# Tuning a minibinder against CcmA, mutation by mutation

The target, bacterial cell shape determination protein CcmA: MTVRNQKKYRTDIVNTVIGEDSTVKGVLHSQRSIRIEGSFEGEVNSQGEVYIGQKSKVKATLIAKHVVVGGEVIGNIEAIKSLHILKTGRVYGDIAGDELKIDEGGVYKGKVNMDIISAKNAYEGSFQLAKK

The starting 92-residue minibinder: EFVFNRKELKKKIEKLRDYARKQGIVKSDEEFEEIVAKVWNEVFGGPPVQFGGTYQLEADLSNPEAQKKFKKQLEEFPKKLQEALEKIKKQQ

Computed backbone of the complex, before any changes:
């Protein structure tokens, strides 16, 4: 979890780069955008964009406003505004967010959260523990 | 190539729910959701999977034909739902 935003941040600025031939395991939180060109395992949470480069292999949960995938992601992606899978991108896992775009050649397999809320759960069941 | 906006689909479904309630086609949101589940099964070929108050849809978008089929199913779903509601209204 990032620091709560008490002031506006420029989230389009990249403040973290994991370079090619680098391997990182852990939890990465940023109030700005993140670029991953190497290997990553764990969790990534950004207030901006997370970009996964063509040679990158990521096994993680990704949470961001925008996620752009040029490499391989195994894990769940919550791309609040948009998930864009480039022609070289491959995503395996569950996804949520407003928009999904897949360029010709890109691959997605998994479960898509359709954001079709059951009126019972959205209105009253949200105060009860969610099933599974 | 493939673009899907879940927010717009949600709006269409909510409008159909409001219509069905106002027209007396359904007496509760639960009755509406039963119709949704039936139409979902017809369009996507399986019952809806619910998690955390939202429907999930298993998708294999590994090639252009799969993407085209999925996009067509997403476009057909609200139309089929509307058709199901109108059929029920005529039977009332």
């Amino acid at each position: 979890m990032t620091v709560r935003n008490q002031k506006k941040y420029r989230t389009d600025i990249v403040n973290t780069v994991i370079g090619e031939d680098s391997t990182v395991k852990g939890v990465l939180h940023s109030q700005r955008s993140i670029r991953i060109e190497g290997s990553f395992e764990g969790e990534v949470n950004s207030q901006g964009e997370v970009y996964i480069g063509q040679k990158s292999k990521v096994k993680a949960t990704l949470i961001a406003k925008h996620v752009v995938v040029g490499g391989e992601v195994i894990g769940n992606i919550e791309a609040i505004k948009s998930l864009h899978i480039l022609k070289t991108g491959r995503v395996y896992g569950d996804i949520a967010g407003d928009e999904l775009k897949i360029d010709e050649g890109g691959v997605y397999k998994g479960k898509v959260n359709m954001d079709i809320i059951s009126a019972k759960n959205a209105y009253e069941g949200s105060f009860q523990l969610a099933k599974k | 190539e493939f673009v899907f906006n879940r927010k717009e689909l949600k709006k269409k479904i909510e409008k159909l729910r409001d219509y069905a309630r106002k027209q007396g086609i359904v007496k509760s949101d639960e009755e509406f959701e039963e119709i949704v589940a039936k139409v979902w099964n017809e369009v996507f070929g399986g019952p809806p999977v619910q998690f955390g108050g939202t429907y999930q849809l298993e998708a294999d978008l590994s090639n252009p034909e799969a993407q085209k089929k999925f996009k067509k199913q997403l476009e057909e779903f609200p139309k089929k739902l509307q058709e199901a509601l109108e059929k029920i209204k005529k039977q009332q």

The site ran roughly from target G97 to S118. The binder's first strand paired with target L100 and I102, its second strand paired along target Y108 to V112, and its first two helices met the loop around target M114 and I116. Every mutation below is on the binder, and every residue numbered above 92 is the target's.

All structures and binding effects here were computed, so experiments might show something different. Each variant was built on and compared with the baseline, the best design up to that point.

## Y55N/L57Y/A59L

Binder Y55, L57 and A59, in or just before the second strand, made backbone hydrogen bonds to target M114, V112 and G110 respectively, and L57 also lay against M114. Y55N/L57Y/A59L was predicted to bind worse. The bonds survived, N55 reached D115 and L59 met Y108 and V112, but Y57 left M114 and binder K10 left D115. Reduced cover of the methionine may have outweighed the additions.

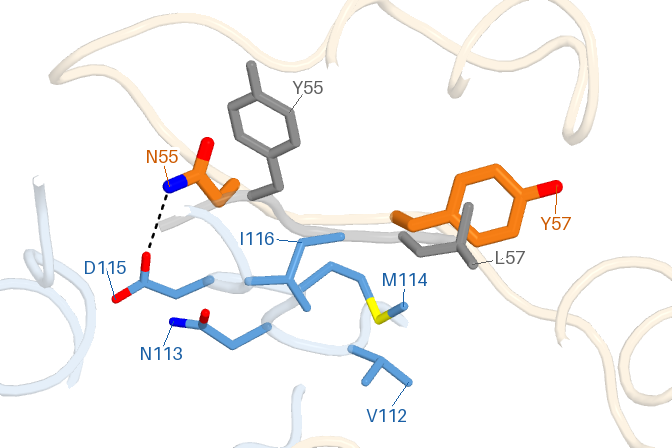
Y55N and L57Y near target V112, M114 and D115, with old side chains gray, new ones orange and target residues blue. In every panel, a dashed line is a polar contact in that particular model; the text goes by what most predictions agree on, which may be fewer bonds.

## R6P/K7I/Q56F

In the first helix, R6 hydrogen-bonded to the target backbone at G97, D98 and N113, while K7 grazed D98. Strand residue Q56 rested on K111. The variant ranked worse. I7 gained contact with D98 and F56 with N113, but P6 made none of arginine's hydrogen bonds. Proline has no backbone NH to donate, a plausible cause.

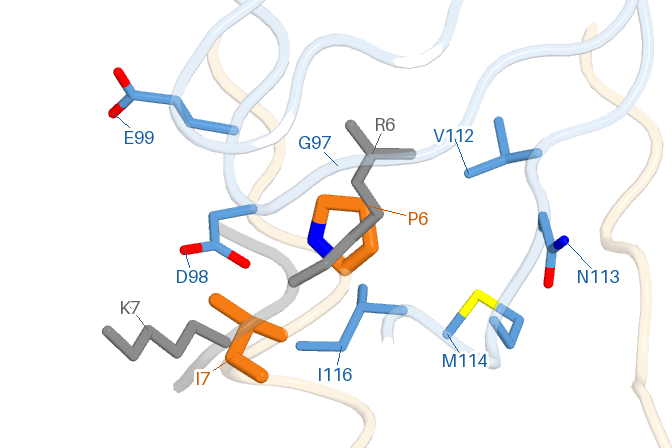
R6P and K7I beside target G97, D98 and M114.

## F2S/R6H/D60T

These mutations replaced first-strand F2, which covered target L100 and I102, along with R6 at the G97 loop and D60 against K109. The prediction was essentially unchanged. S2 traded its old contacts for a hydrogen bond to E99, H6 still bonded to G97 and D98, and T60 stayed on K109. Binder V3 and F4 picked up L100 and K7 formed a salt bridge with D98, perhaps compensating for the missing ring. The baseline was kept.

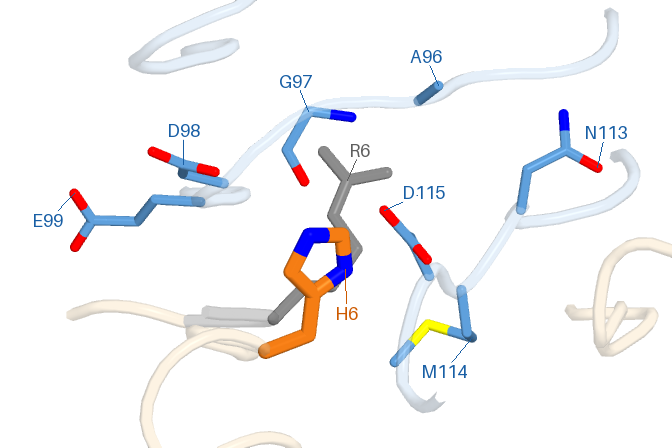
R6H among target G97, D98, N113 and M114.

## K10H/G53I/S62W

First-helix K10 leaned on target D115, while loop residues G53 and S62 only skimmed I117/S118 and V107/Y108 respectively. A large predicted loss followed. H10 moved to I116 and S118, and binder R6 exchanged packing on G97 for a salt bridge with D98. Neither enlarged loop residue found firm contact. Their bulk may have strained the loops, but the contacts do not explain so large a drop.

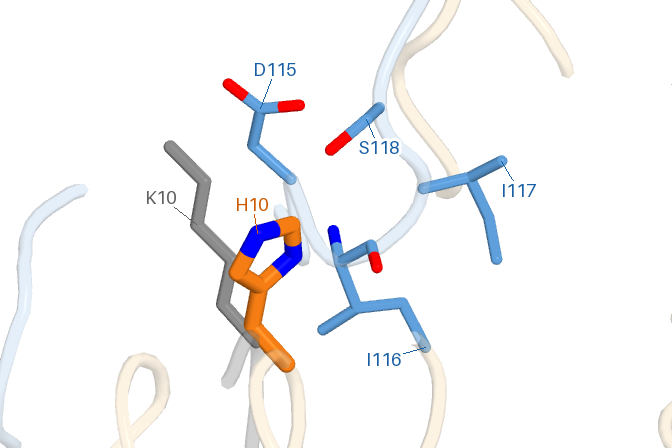
K10H alongside target D115, I116 and S118.

## F4A/R17E/G53M/Q56E

F4 paired with the backbone of target L100 and packed against M114, and Q56 touched K111. R17 and G53 had little or no contact. This combination came out behind in the prediction. A4 preserved the pairing but no longer reached M114, E56 formed a salt bridge with K111, and E17 and M53 made no lasting contact. Losing the ring probably cost more than the charge pair returned.

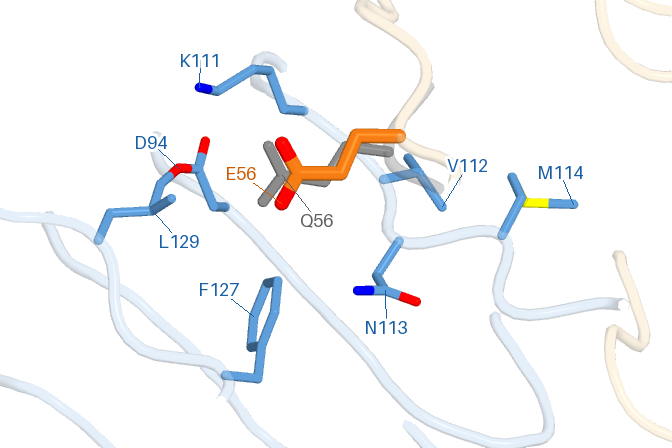
Q56E near target K111 and N113.

## V3I/Y55I/A59F/L61F

V3 sat against target E99 and K101, while Y55, A59 and L61 were backbone-paired with M114, G110 and Y108. With all four mutated, the design ranked far worse. I3 kept its neighbors, but the binder shifted, those backbone bonds disappeared, and binder F2 stopped packing on L100 and I102. Both new phenylalanines contacted Y108, suggesting that crowding there pried the strands apart.

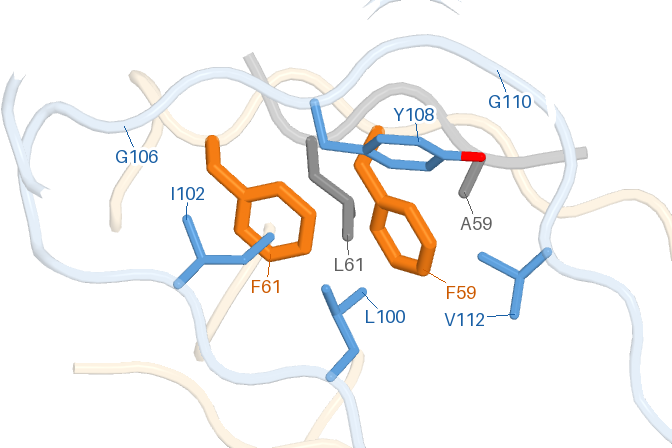
L61F and A59F facing target I102, Y108 and V112.

## R6E/Q50I/L57P

R6 bonded to the target loop containing D98, Q50 had no stable partner, and L57 paired with V112 while touching M114. The variant was predicted to bind far worse. No reliable bound arrangement emerged, so any explanation rests on chemistry alone. Proline would interrupt strand pairing, and glutamate would bring negative charge near D98.

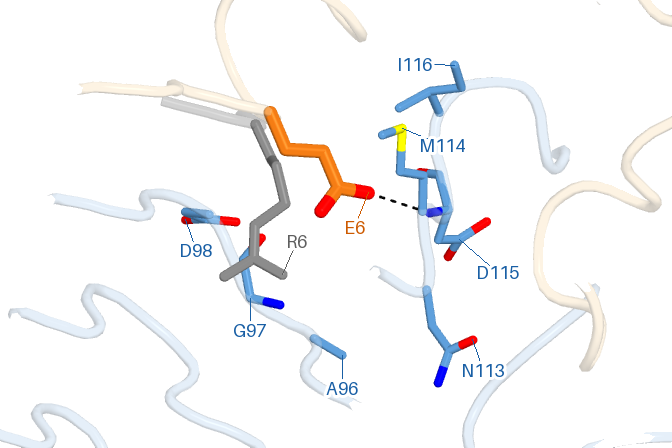
R6E with target G97, D98 and D115.

## K7E/R17K/Y55F/S62N

Y55 bonded to the backbone of target M114, K7 and S62 lightly brushed D98 and V107/Y108, and R17 had no regular contact. The result was a large predicted loss. F55 kept the bond and added I116 and I117, and N62 settled on V107, but E7 sat close to the likewise negative D98 and binder K10 lost D115. Charge repulsion is the likeliest culprit, though it was not tested alone.

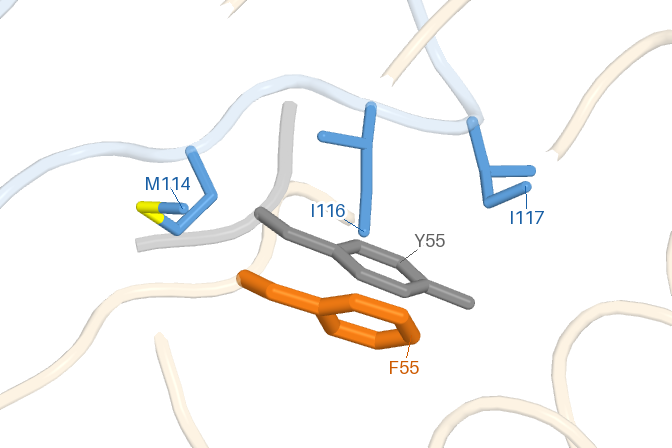
Y55F next to target M114, I116 and I117.

## R6I/E33V/L61M

R6 hydrogen-bonded to target G97, D98 and N113, second-helix E33 just reached S118 and A119, and L61 nestled against I102 and Y108. This variant ranked about level with the baseline and was not adopted. I6 retained the D98 backbone bond and M114 contact, V33 covered I117 to A119, and M61 additionally reached L100. Arginine's side-chain bonds therefore looked replaceable, at least with extra packing elsewhere.

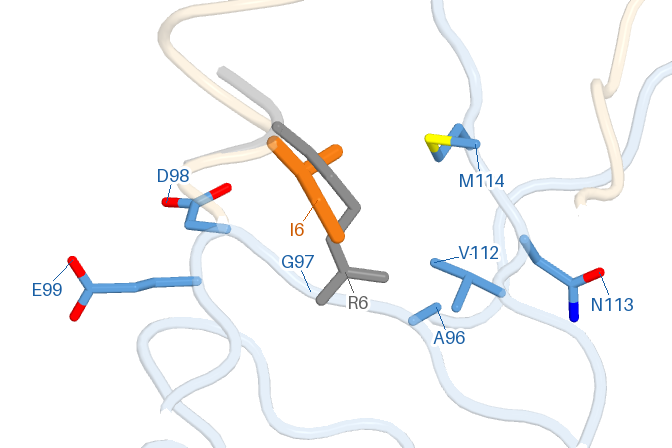
R6I beside target G97, D98 and M114.

## F4R/F51Y/D60W/L61D

F4 and L61 met hydrophobic target residues, M114 and I102/Y108 respectively. D60 lay against K109, and loop residue F51 grazed K131. The variant came out far behind in the prediction, and its placement on the target was too uncertain to read contacts from. Putting charges at positions 4 and 61 was probably costly, since nonpolar surroundings cannot replace the water a charged group gives up.

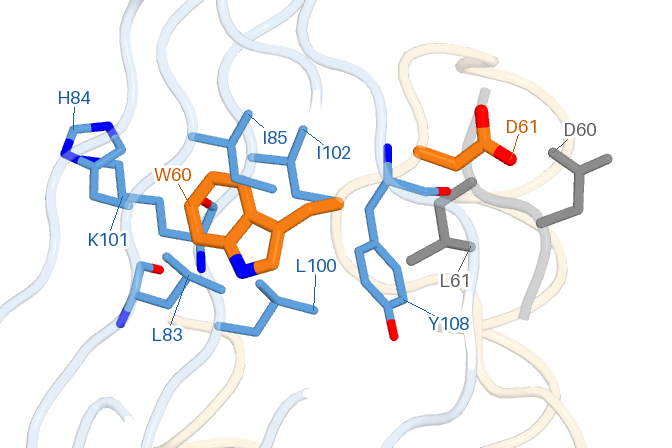
L61D and D60W overlaid on the baseline's pose, near target L100, I102 and Y108.

## L9R/D29V/A59G

First-helix L9 lightly touched target M114 and I116, second-helix D29 had no consistent partner, and A59 paired with G110. The design ranked far worse. V29 found A119 and Y123, but R9 made no stable contact and G59 lost the backbone bond. Flexible glycine may have loosened the strand, and arginine may have suited the hydrophobic surroundings of position 9 poorly.

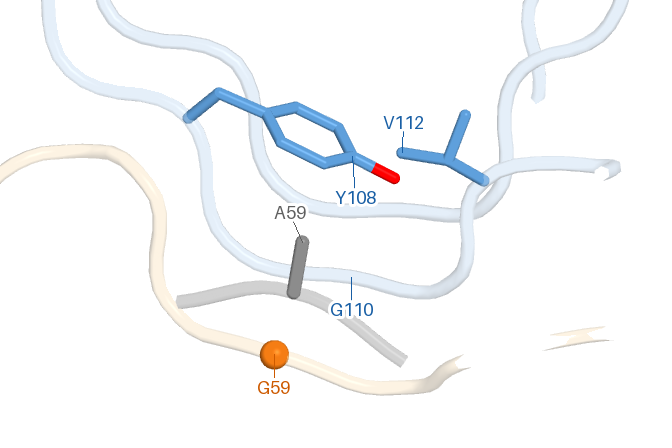
A59G opposite target Y108, G110 and V112.

## I13V/D29V/Q56E/A59V

First-helix I13 skimmed target I116, D29 lacked a steady contact, Q56 rested on K111 and A59 bonded to G110. Together the mutations gave a predicted gain, and all four entered the baseline. V59 kept the bond and added packing on Y108. V13 and E56 made only glancing contacts and V29 none that persisted. Elsewhere, binder F32 reached I117 and Y55 bonded to the D115 backbone, while K10 left D115.

Valine favors strands and is modest in size, making V59 an appealing explanation, but no variant isolated it. D29V and Q56E had each appeared in a losing combination, and the earlier salt bridge from E56 did not recur.

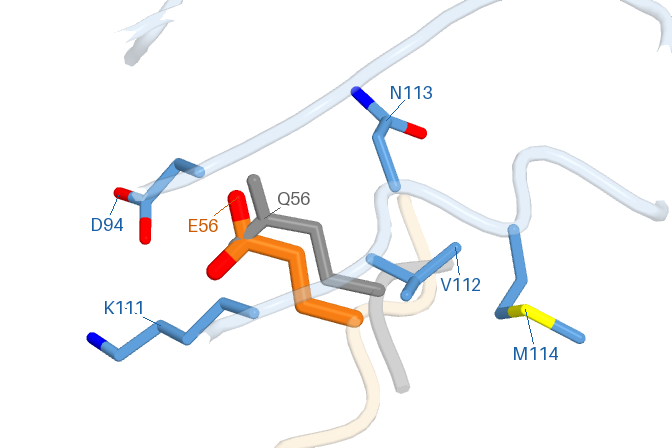
Q56E alongside target K111, V112 and N113.

## R6K/K10N/E33P/D60F

In the new baseline, R6 and D60 formed salt bridges with target D98 and K109, while K10 touched I116 and E33 touched I117. Mutating them left the design behind in the prediction. K6 switched its salt bridge to D115, N10 bonded to the D115 backbone, P33 moved to A119 and A122, and F60 touched K109 without a charge pair. Binder Y55 also lost its D115 bond. Those losses, or proline within a helix, could account for the result.

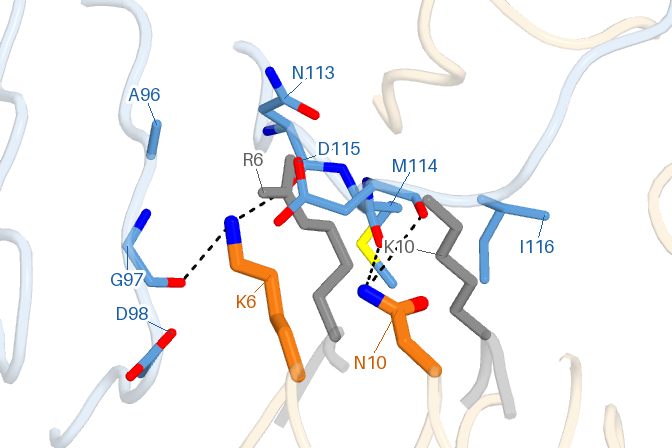
R6K and K10N near target D98, N113, D115 and I116.

## E1D/F4W/N5H/L57Y

E1 formed a salt bridge with target K101, F4 and L57 both contacted M114, and N5 brushed D98 and E99. The variant was predicted to bind worse. D1 bonded to the E104 backbone but lost the bridge and remained near negative D103. W4 added packing on L100 and V112, H5 and Y57 changed little, and binder R6 stopped packing on M114 and D115. The lost charge pair or crowding by tryptophan may have mattered. Y57 kept M114 this time, so tyrosine does not necessarily break that contact.

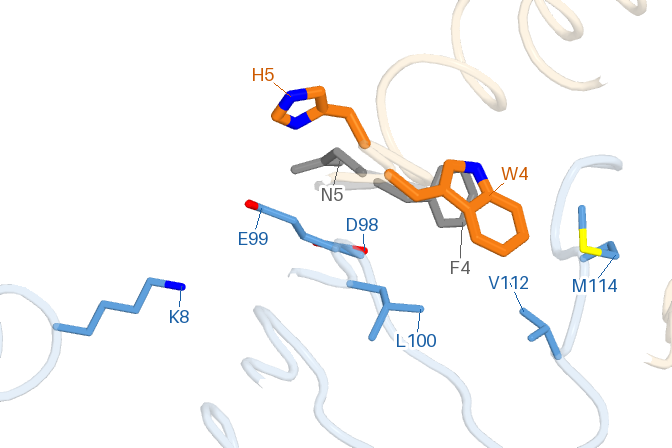
F4W and N5H with target D98, L100, V112 and M114.

## F2V/F4Q/G53P/D60Q

F2 covered target L100 and I102, F4 met M114, D60 was charge-paired with K109, and G53 had no lasting contact. The predicted loss was large, and the modelling settled on no dependable complex. Removing both first-strand rings probably stripped away too much hydrophobic surface, since F2S had been tolerated with F4 present. Proline in the loop or the neutral Q60 could also have contributed.

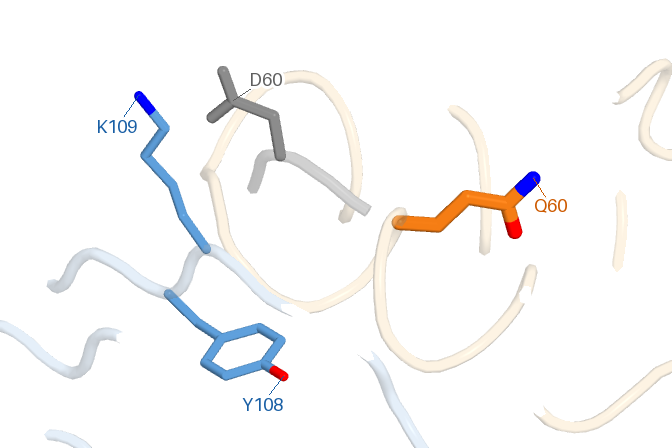
D60Q superimposed on the baseline's pose, beside target Y108 and K109.

## K10Y/R17L/E33W

On the helices, K10 lay against target I116 and E33 against I117, while R17 had no firm partner. This variant ranked far worse. Y10 kept I116 and bonded to the D115 backbone, L17 grazed N121, and W33 stayed on I117. However, binder F32 lost I117 and R6 stopped packing on D115. The large rings may have displaced their neighbors, although that only partly explains the size of the loss.

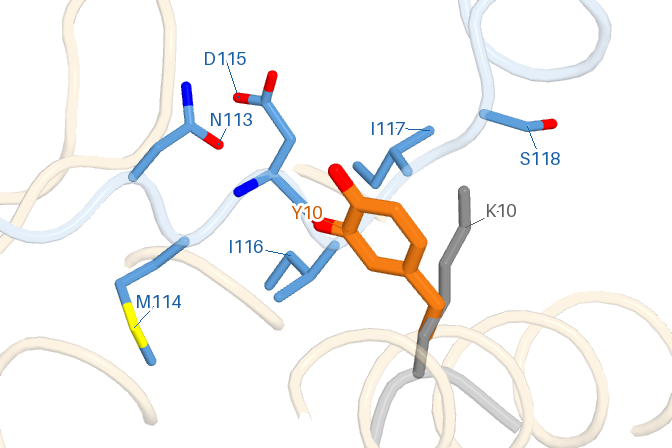
K10Y next to target D115 and I116.

## W40F/T54P/K71Q

Second-helix W40 packed against target M114 and I116, loop residue T54 just reached N113, and third-helix K71 made no sustained contact. The variant came out ahead in the prediction and became the baseline. F40 kept both hydrophobic partners, while P54 and Q71 had no stable contact. Binder F4 gained V112, R6 a salt bridge with D115 and K7 a backbone bond with D98, though the bonds from R6 to N113 and Y55 to D115 went. A smaller ring may have let the interface settle, or proline may have stiffened the loop. The effects cannot be separated.

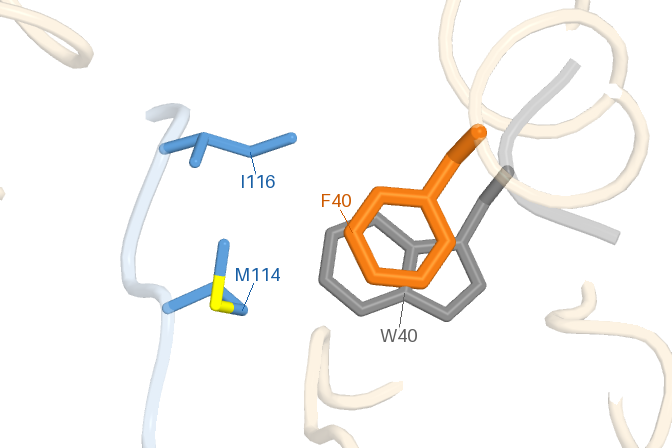
W40F against target M114 and I116.

## The final design: I13V/D29V/W40F/T54P/Q56E/A59V/K71Q

This was the best design overall. It ranked far better than the start, and its interface was modelled with confidence.

Its sequence: EFVFNRKELKKKVEKLRDYARKQGIVKSVEEFEEIVAKVFNEVFGGPPVQFGGPYELEVDLSNPEAQKKFQKQLEEFPKKLQEALEKIKKQQ

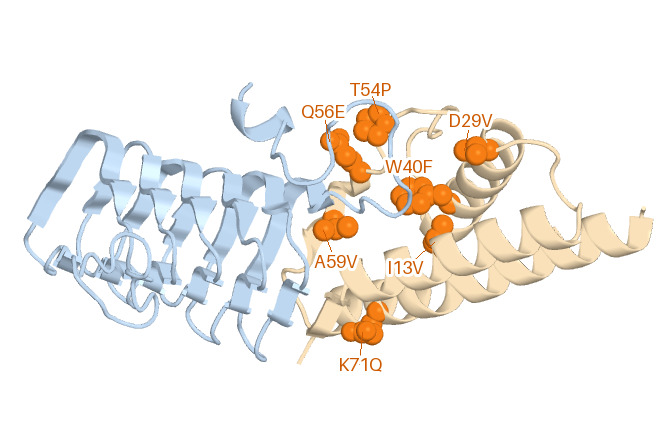
The whole final complex, with the target pale blue, the binder pale orange and side chains that differ from the start as orange spheres.

## What CcmA wants from a binder

The predictions favored backbone pairing along both target strands: binder F2 and F4 with target I102 and L100, and binder Y55, L57, V59 and L61 with target M114, V112, G110 and Y108. They preferred hydrophobic side chains of suitable size on that framework, with phenylalanine at 4, leucine at 57, valine at 59 and leucine or perhaps methionine at 61. Position 2 appeared more forgiving.

Target M114, I116 and I117 formed a further hydrophobic patch, covered by binder L9, V13, F32, F40, Y55 and F77. Acidic target D98 and D115 were matched by basic binder residues, R6 pairing with both and K10 with D115. Histidine and isoleucine were also tolerated at 6 in variants that kept its backbone bond to D98.

The predictions disfavored combinations with proline at 6 or 57, glycine or phenylalanine at 59, charges at 4, 9 or 61, acids near target D98, or aromatic rings at 10. Extra bulk often added contacts without improving predicted binding. Because every variant carried several mutations, these preferences remain inferences from combinations.